Reading side-chain replacements in a minibinder for a DUF47 protein

The target is a DUF47 family protein from the Asgard group.

Target sequence: MSRNEDLDLEEDITLLISKVLASIREQIQWVVAIESGPVAPEVDKMLAQFDERNDYHSIVLHQRVITNKTDGLNPRELQLFISSYDLIIRLLNKLGHRLGLVMLEDWINEHLNNLLESLDHAFQLVENIVDPTESCSASDALKDVMKVQHDSEHAHLKFLRKLYSVDRGARILTQAEAIDLTIMEAIDQTSRLAQRSLVLFKNSSNTV

Starting binder: SRRYRLRRFLRIAARILDSKAFDSGFVIKLDYSDELYEQFAETIKEYLPGVDLSKLSESVVNSMLFAYNQFVRSQ

Predicted starting complex, target first:
Amino acid sequence: MSRNEDLDLEEDITLLISKVLASIREQIQWVVAIESGPVAPEVDKMLAQFDERNDYHSIVLHQRVITNKTDGLNPRELQLFISSYDLIIRLLNKLGHRLGLVMLEDWINEHLNNLLESLDHAFQLVENIVDPTESCSASDALKDVMKVQHDSEHAHLKFLRKLYSVDRGARILTQAEAIDLTIMEAIDQTSRLAQRSLVLFKNSSNTV
Amino acid sequence: SRRYRLRRFLRIAARILDSKAFDSGFVIKLDYSDELYEQFAETIKEYLPGVDLSKLSESVVNSMLFAYNQFVRSQ
């Protein structure tokens, strides 16, 4: 890290946070694209490169907290925000390593893919809280994230009922449920990140 | 299954096109053959004809190419 790190340490913190969220959204889109099939070492290479980028972002943001250069943002709330998105990154890495290991039935894949698209949408709404438009207020974006979370919980329960209605091999059931629960946790943590974002940026959303 | 996966790839590609590009020096790079890129480009031309790959950022193209390779490998 060289002169680019110094520039990011001086950058407007709201723009830096928007870059971090866009980077996580990009990682979600790469994870969503993973297909089951022969082992693909490119997935490991992709996740390792995202880890390097995420580590860089975490270091820069933590330096802003430590040096109290948070451009008016509450440092404690910023630290909680960083911890919150870090949980999502860890869940994405877990998903990336598990998706594609086992061939699953088409209806299971359809359910899991629908949940992954919901995760992507929920994260897009977090971006809208940090960078609201005239057509989408931060409050409306939070309400929409909570709706995505609620609808995903219903889909999850319906999925479990169907999964357990047919006696299948334990290995397939264990992997399908583990992936489902990991995506559900990522959606839940995205909803919590949305709440953290609203608290962190409340003055920005109110100063139009 | 093959039609389902192709439609899924196209849906993913469309969502990538609607997202913000991350334009830092941290572009995700993977080793792909020229042949894979040519197949990918032909698929985009056939199914997403309004898309000009030369005008997209490297990050967007790499993300779409990864998704395409995942679709191809799943066949």

The structures here are computed, so read every effect on binding as a prediction, not a measurement.

Step 1. How do the binder replacements R8->L, F22->L and S59->N compare with the reference, meaning the best design so far, here the starting binder?

Prediction: The variant ranks far worse. On the binder's first helix, R8 forms a salt bridge with target E35 and hydrogen bonds to N113 and the backbone of V32. Leucine can do neither and only grazes N113. In the loop, L22 trades phenylalanine's packing on target S23, R53 and H57 for A22, while position 59 stays marginal. Losing the arginine's network is a plausible cause, though the effects cannot be separated.

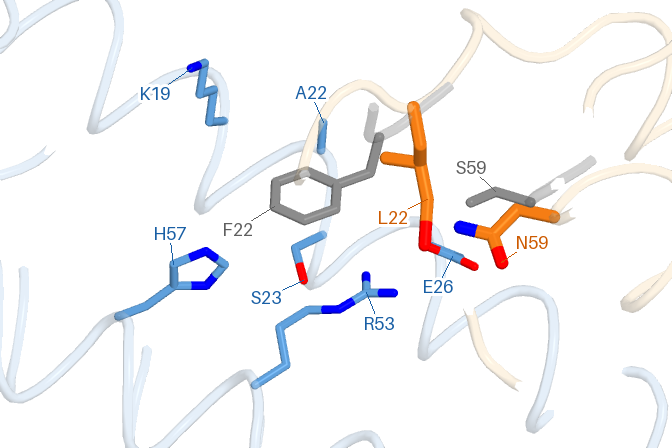
F22->L and S59->N near target A22, S23, E26, R53 and H57, with old side chains gray, new ones orange and target residues blue. In every panel, a dashed line is a polar contact in that particular model; the text follows the consensus of the predictions, so the two can differ.

Step 2. What happens with I28->S and Q70->Y?

Prediction: This pair ranks far worse, with no reliable pose. In the reference, loop residue I28 packs against target W30, M46, Q49 and F50, a largely nonpolar patch that a small, polar serine would probably fill poorly. Q70, on the binder's third helix, hydrogen bonds to target E42 and the backbone of E35, which a bulky tyrosine may be unable to match.

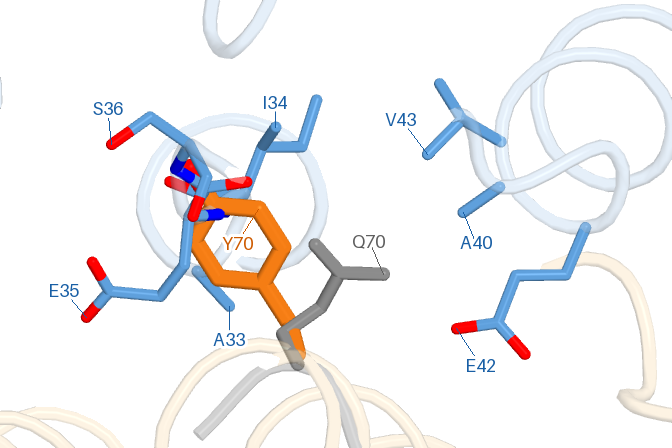
Q70->Y laid onto the earlier pose, near target A33, I34, E35 and E42.

Step 3. How does the binder fare with L30->K and R73->K?

Prediction: It ranks far worse. Loop residue L30 packs on target W30, K45 and M46. Lysine keeps W30 and adds a salt bridge with E42 but gives up the other packing. On the third helix, K73 loses arginine's hydrogen bond to the backbone of target V39 and its contact with A40. The new charge pair apparently cannot repay these losses.

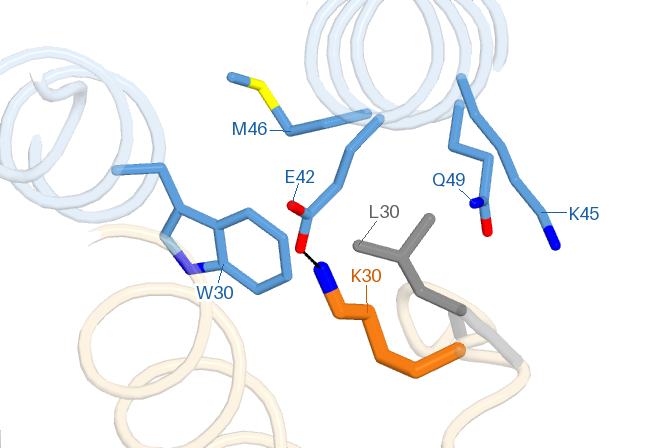
L30->K beside target W30, E42, K45 and M46.

Step 4. What about I12->V, Y32->W and F71->L?

Prediction: Together they rank worse. I12, on the first helix, packs on target V32 and A33, which the shorter valine scarcely reaches. The binder's loop residue Y32 packs on and hydrogen bonds to target E42, whereas tryptophan, lacking the hydroxyl, finds no lasting partner. Position 71 only brushes target E35 either way, so the other replacements are likelier causes.

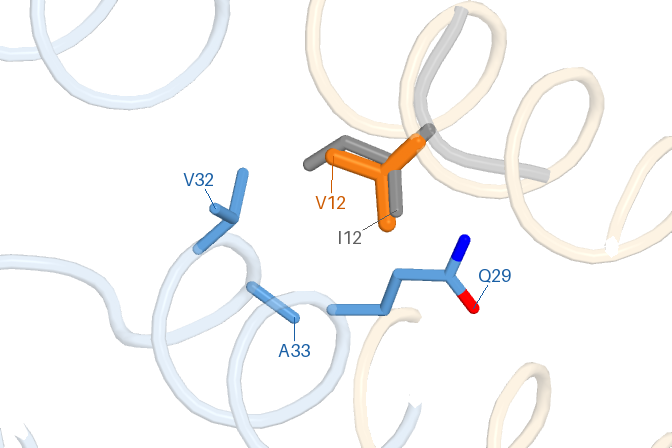
I12->V facing target Q29, V32 and A33.

Step 5. Where do R5->M and I28->L leave the design?

Prediction: They leave it ranking far worse. M5 packs on target E35, which the first-helix arginine only skims. L28 keeps target W30, Q49 and F50 but loses M46, and hydrogen bonds from binder S19 to Q29 and binder Y32 to E42 vanish. Leucine is as large as isoleucine but branches farther from the backbone, so shape may matter here.

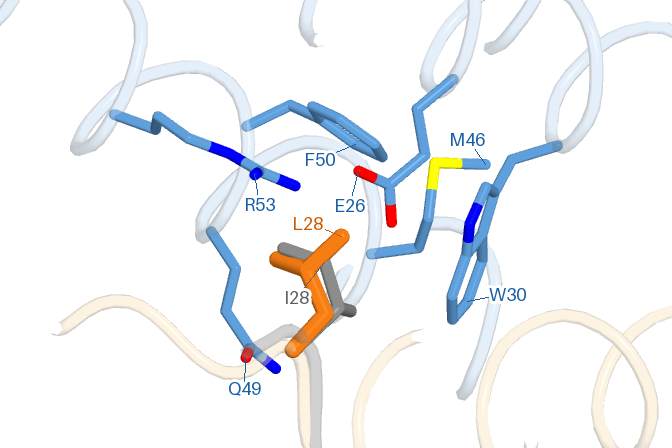
I28->L among target W30, M46, Q49 and F50.

Step 6. What if I28->L comes with S63->T and R73->I?

Prediction: This combination also ranks far worse. L28 again misses target M46. On the third helix, T63 preserves serine's hydrogen bond and packing with target W30, while I73 loses arginine's hold on V39 and A40. Sharing I28->L with step 5 adds to the suspicion on leucine without isolating it.

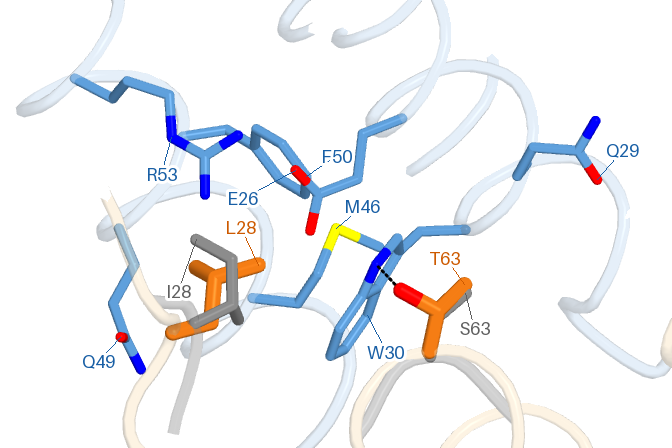
I28->L and S63->T around target W30, M46, Q49 and F50.

Step 7. What comes of R15->N and S74->A?

Prediction: The design ranks better and becomes the reference, with both replacements carried forward. On the first helix, R15's salt bridge with target D120 gives way to a hydrogen bond from N15's backbone to Q29, and binder Y4 gains packing on E110. A74 rests on target E35 as serine did. Alanine's preference for helices may help, but the contacts do not clearly explain the gain.

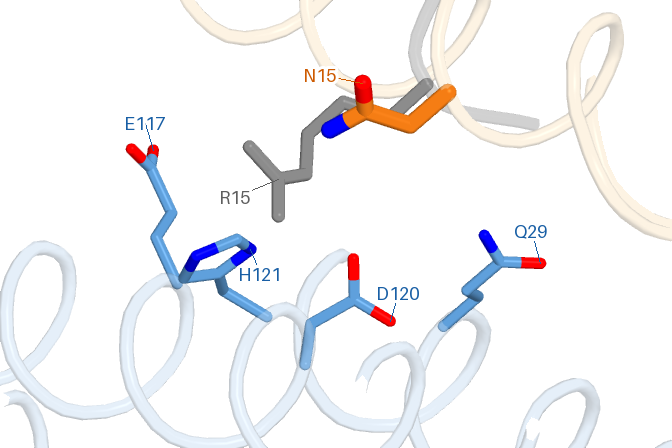
R15->N near target Q29, E117 and D120.

Step 8. How do F22->W, L30->E and F71->A perform?

Prediction: The result ranks far worse. In the new reference, F22 lies on target K19 and A22. Tryptophan instead packs on E26, Q29 and W30 and hydrogen bonds to Q29. E30 barely reaches target K45, abandoning leucine's packing on W30, E42, K45 and M46, while position 71 remains peripheral. A carboxylate next to nonpolar groups and the acidic E42 is a likely liability.

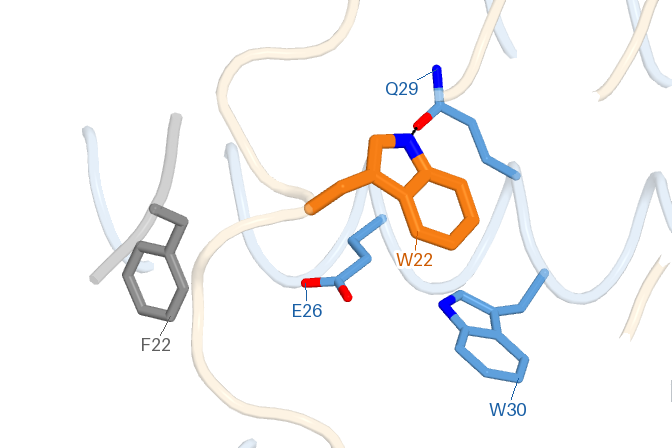
F22->W near target E26, Q29 and W30, with the old binder laid onto the new pose.

Step 9. What is the effect of F22->G and S63->P?

Prediction: The ranking is about the same, and the reference stays. Glycine gives up F22's packing on target K19 and A22. Proline still packs on target W30 but cannot offer serine's hydrogen bond. Neither the ring nor that bond seems essential, although the replacements could offset each other.

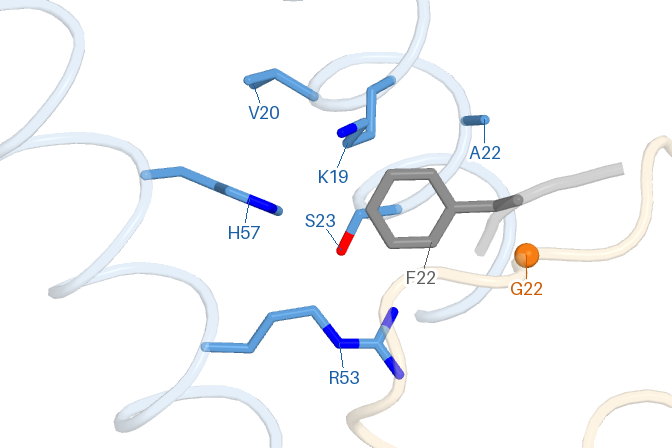
F22->G beside target K19, A22 and S23.

Step 10. What follows from R8->Q, I28->M and F66->M?

Prediction: The variant ranks far worse and has no trustworthy pose. Glutamine lacks the charge that pairs R8 with target E35. Flexible methionines replace the branched I28 and the flat ring of F66, which lies on the third helix against target W30, A33, I34, E42 and M46. Any of these changes could unseat the binder.

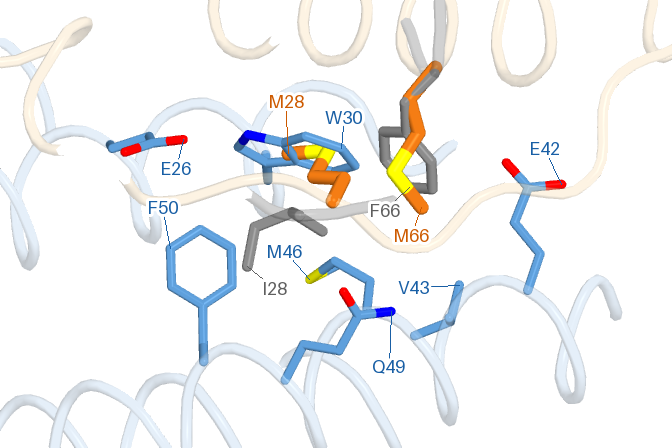
F66->M and I28->M laid onto the earlier pose, near target W30, E42, M46 and F50.

Step 11. How do D23->V, N62->W and R73->Q compare?

Prediction: They rank roughly level with the reference and are not kept. Loop residue D23 only grazes target K19, and valine makes no lasting contact. On the third helix, W62 packs on target W30 as asparagine does, and position 73 stays at the fringe of V39 and E42. Little changes at the interface, which fits the outcome.

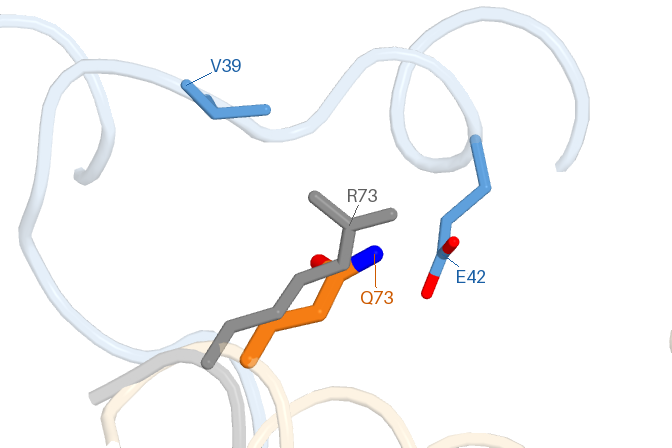
R73->Q near target V39 and E42.

Step 12. What if R73->Q is paired with R8->E?

Prediction: Now the design ranks far worse. E8 loses arginine's bonds to target V32, E35 and N113, and its negative charge may repel E35. Q73 has no stable contact. Since R73->Q is tolerated in step 11, the charge reversal at position 8 is the likelier cause.

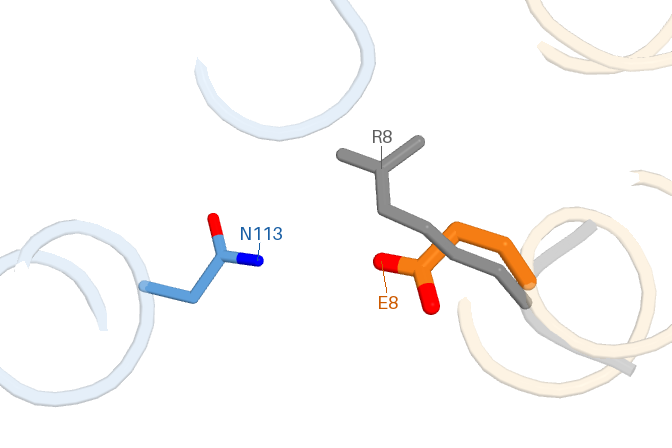
R8->E near target N113, with the old binder laid onto the new pose.

Step 13. How does the loop respond to I28->K and K29->L?

Prediction: The design ranks far worse. K28 makes a backbone hydrogen bond to target Q49 but loses isoleucine's packing on W30, Q49, F50 and R53. L29 loses the backbone bond that binder K29 makes to Q49. A charged side chain probably suits this greasy patch poorly.

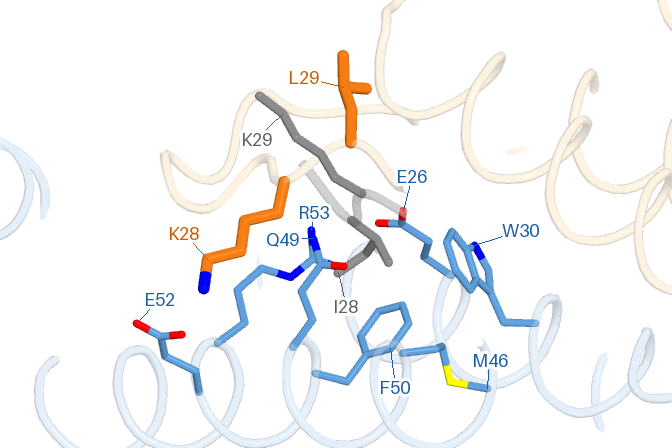
I28->K and K29->L near target W30, Q49, F50 and R53.

Step 14. What do R8->Q and S63->Y do?

Prediction: They rank worse, and the binder shifts on the target. Q8 only brushes target N113, losing arginine's network. Y63 packs on target Q29, W30 and A33 and hydrogen bonds to the backbone of Q29, while binder N62 leaves W30. Even a polar substitute seems unable to stand in for R8, though the larger tyrosine may also push the binder aside.

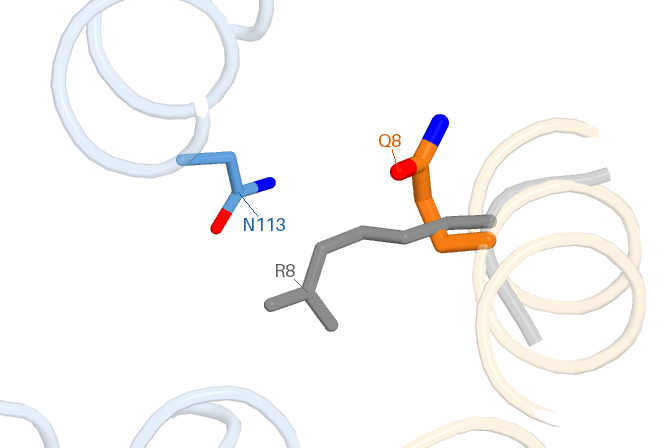
R8->Q near target N113, with the old binder laid onto the new pose.

Step 15. Where do A14->S, S24->T and I28->V place the binder?

Prediction: It ranks better, and all three replacements enter the new reference. V28 packs on target W30, M46, Q49 and F50, exchanging R53 for M46. In the same loop, T24 packs on target K19, where serine only skims R53, and binder K20 gains a hydrogen bond to the backbone of D131. Position 14, on the first helix, has no steady contact either way. Valine shares isoleucine's branch next to the backbone, which may preserve the fit, but no single replacement can take the credit.

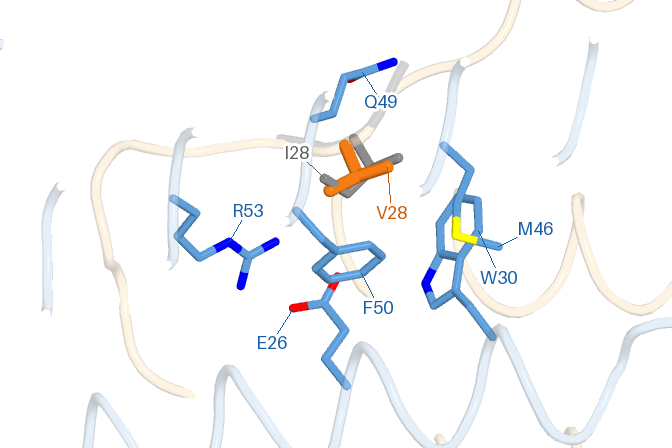
I28->V against target W30, M46, Q49 and F50.

Step 16. What is the outcome of R5->Y, K20->E and A67->S?

Prediction: This set ranks worse. Y5 gains packing on target E35 and hydrogen bonds to D106 and N109. In the loop, however, E20 loses lysine's salt bridge and hydrogen bond with target D131, and binder N15 and I16 release Q29. Position 67 hardly meets target A33 in either form. Reversing the charge opposite an aspartate may outweigh the tyrosine's gains.

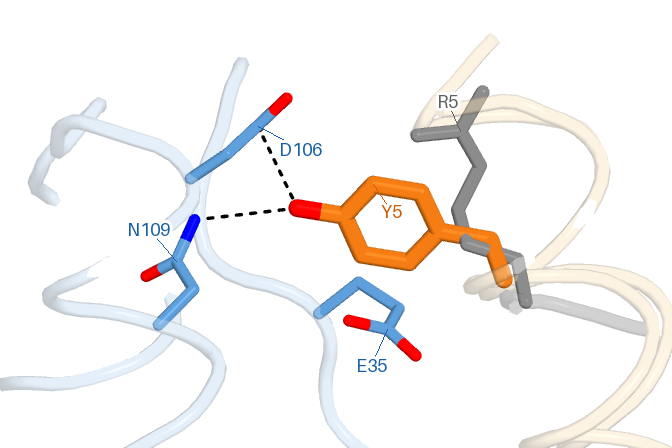
R5->Y near target E35, D106 and N109.

Step 17. How do R8->L, S19->G and L30->E fare?

Prediction: They rank far worse, with no dependable pose. Leucine cannot supply R8's polar bonds, glycine lacks the hydroxyl of loop residue S19, which hydrogen bonds to target Q29, and glutamate brings charge to L30's seat by target W30 and M46. R8->L and L30->E also appear in earlier poorly ranked variants, so the glycine's share is unknown.

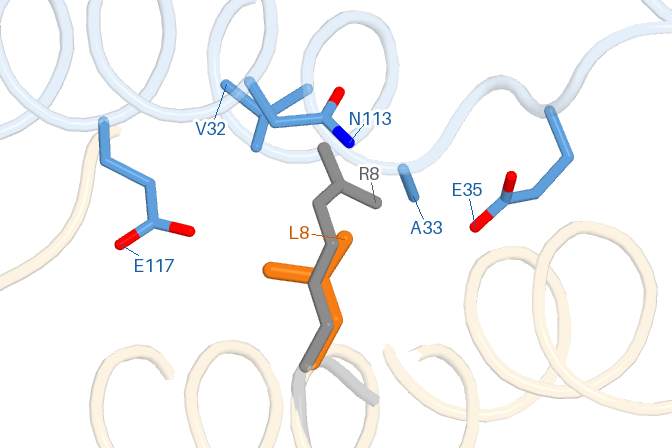
R8->L laid onto the earlier pose, near target V32, E35 and N113.

Step 18. What happens with N15->Y, F22->Y and S59->L?

Prediction: The variant ranks far worse. Y15 replaces the backbone bond to target Q29 with hydrogen bonds to R25 and D120 and packing on Q29 and D120. Y22 keeps target L15, S18 and K19 but loses A22, and L59, on the third helix, gains packing on E26. Elsewhere, binder R11, I16 and K20 loosen their hold on target E117, Q29 and D131. The added bulk may disturb these neighbors, but the contacts do not clearly explain so large a drop.

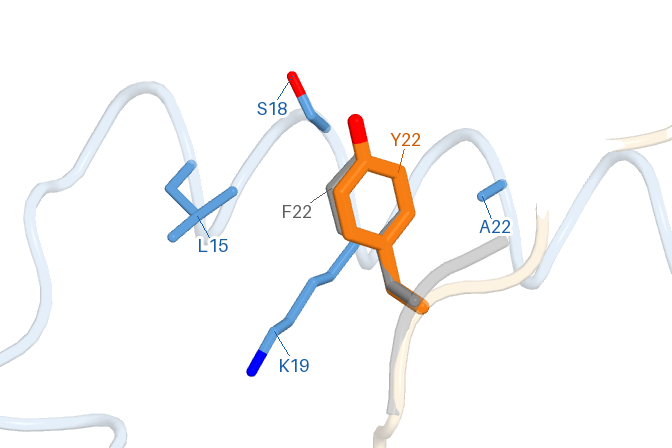
F22->Y beside target L15, S18, K19 and A22.

The best design overall is the reference from step 15, which carries A14->S, R15->N, S24->T, I28->V and S74->A. It ranks better than the start, and its predicted interface is confident.

Final binder: SRRYRLRRFLRIASNILDSKAFDTGFVVKLDYSDELYEQFAETIKEYLPGVDLSKLSESVVNSMLFAYNQFVRAQ

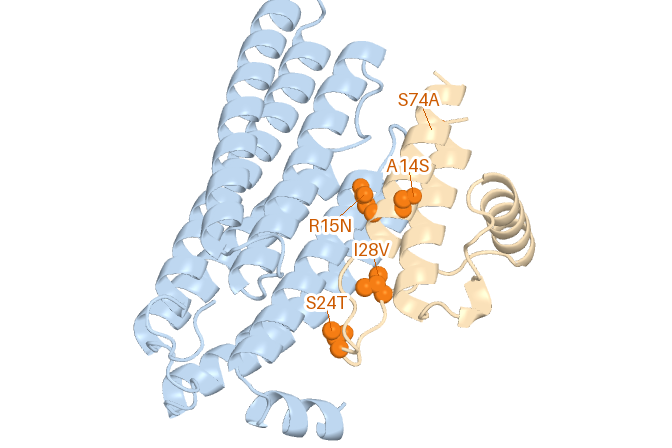
The final complex, with the target pale blue, the binder pale orange and side chains that differ from the start as orange spheres.

The predictions favor a binder that covers the target's nonpolar patch around W30, M46 and F50. That means valine or isoleucine at binder position 28, leucine at 30 and the retained phenylalanine at 66. Variants with serine, leucine, methionine or lysine at 28, or a charge at 30, all rank far worse, although each carries other replacements too.

Around that patch, the predictions favor arginine at binder position 8, bridging target V32, E35 and N113, and every variant lacking it ranks lower. With less evidence, they support binder I12 against target V32 and A33, K20 opposite D131, Y32 against E42, and Q70 beside E35. Asparagine at 15 and alanine at 74 arrive together in a better design, while positions 22, 23, 62, 63 and 73 each tolerate at least one substitute. Avoid acidic side chains at 8, 20 and 30, and avoid trading established packing or charge pairs for new contacts at the edge of the site.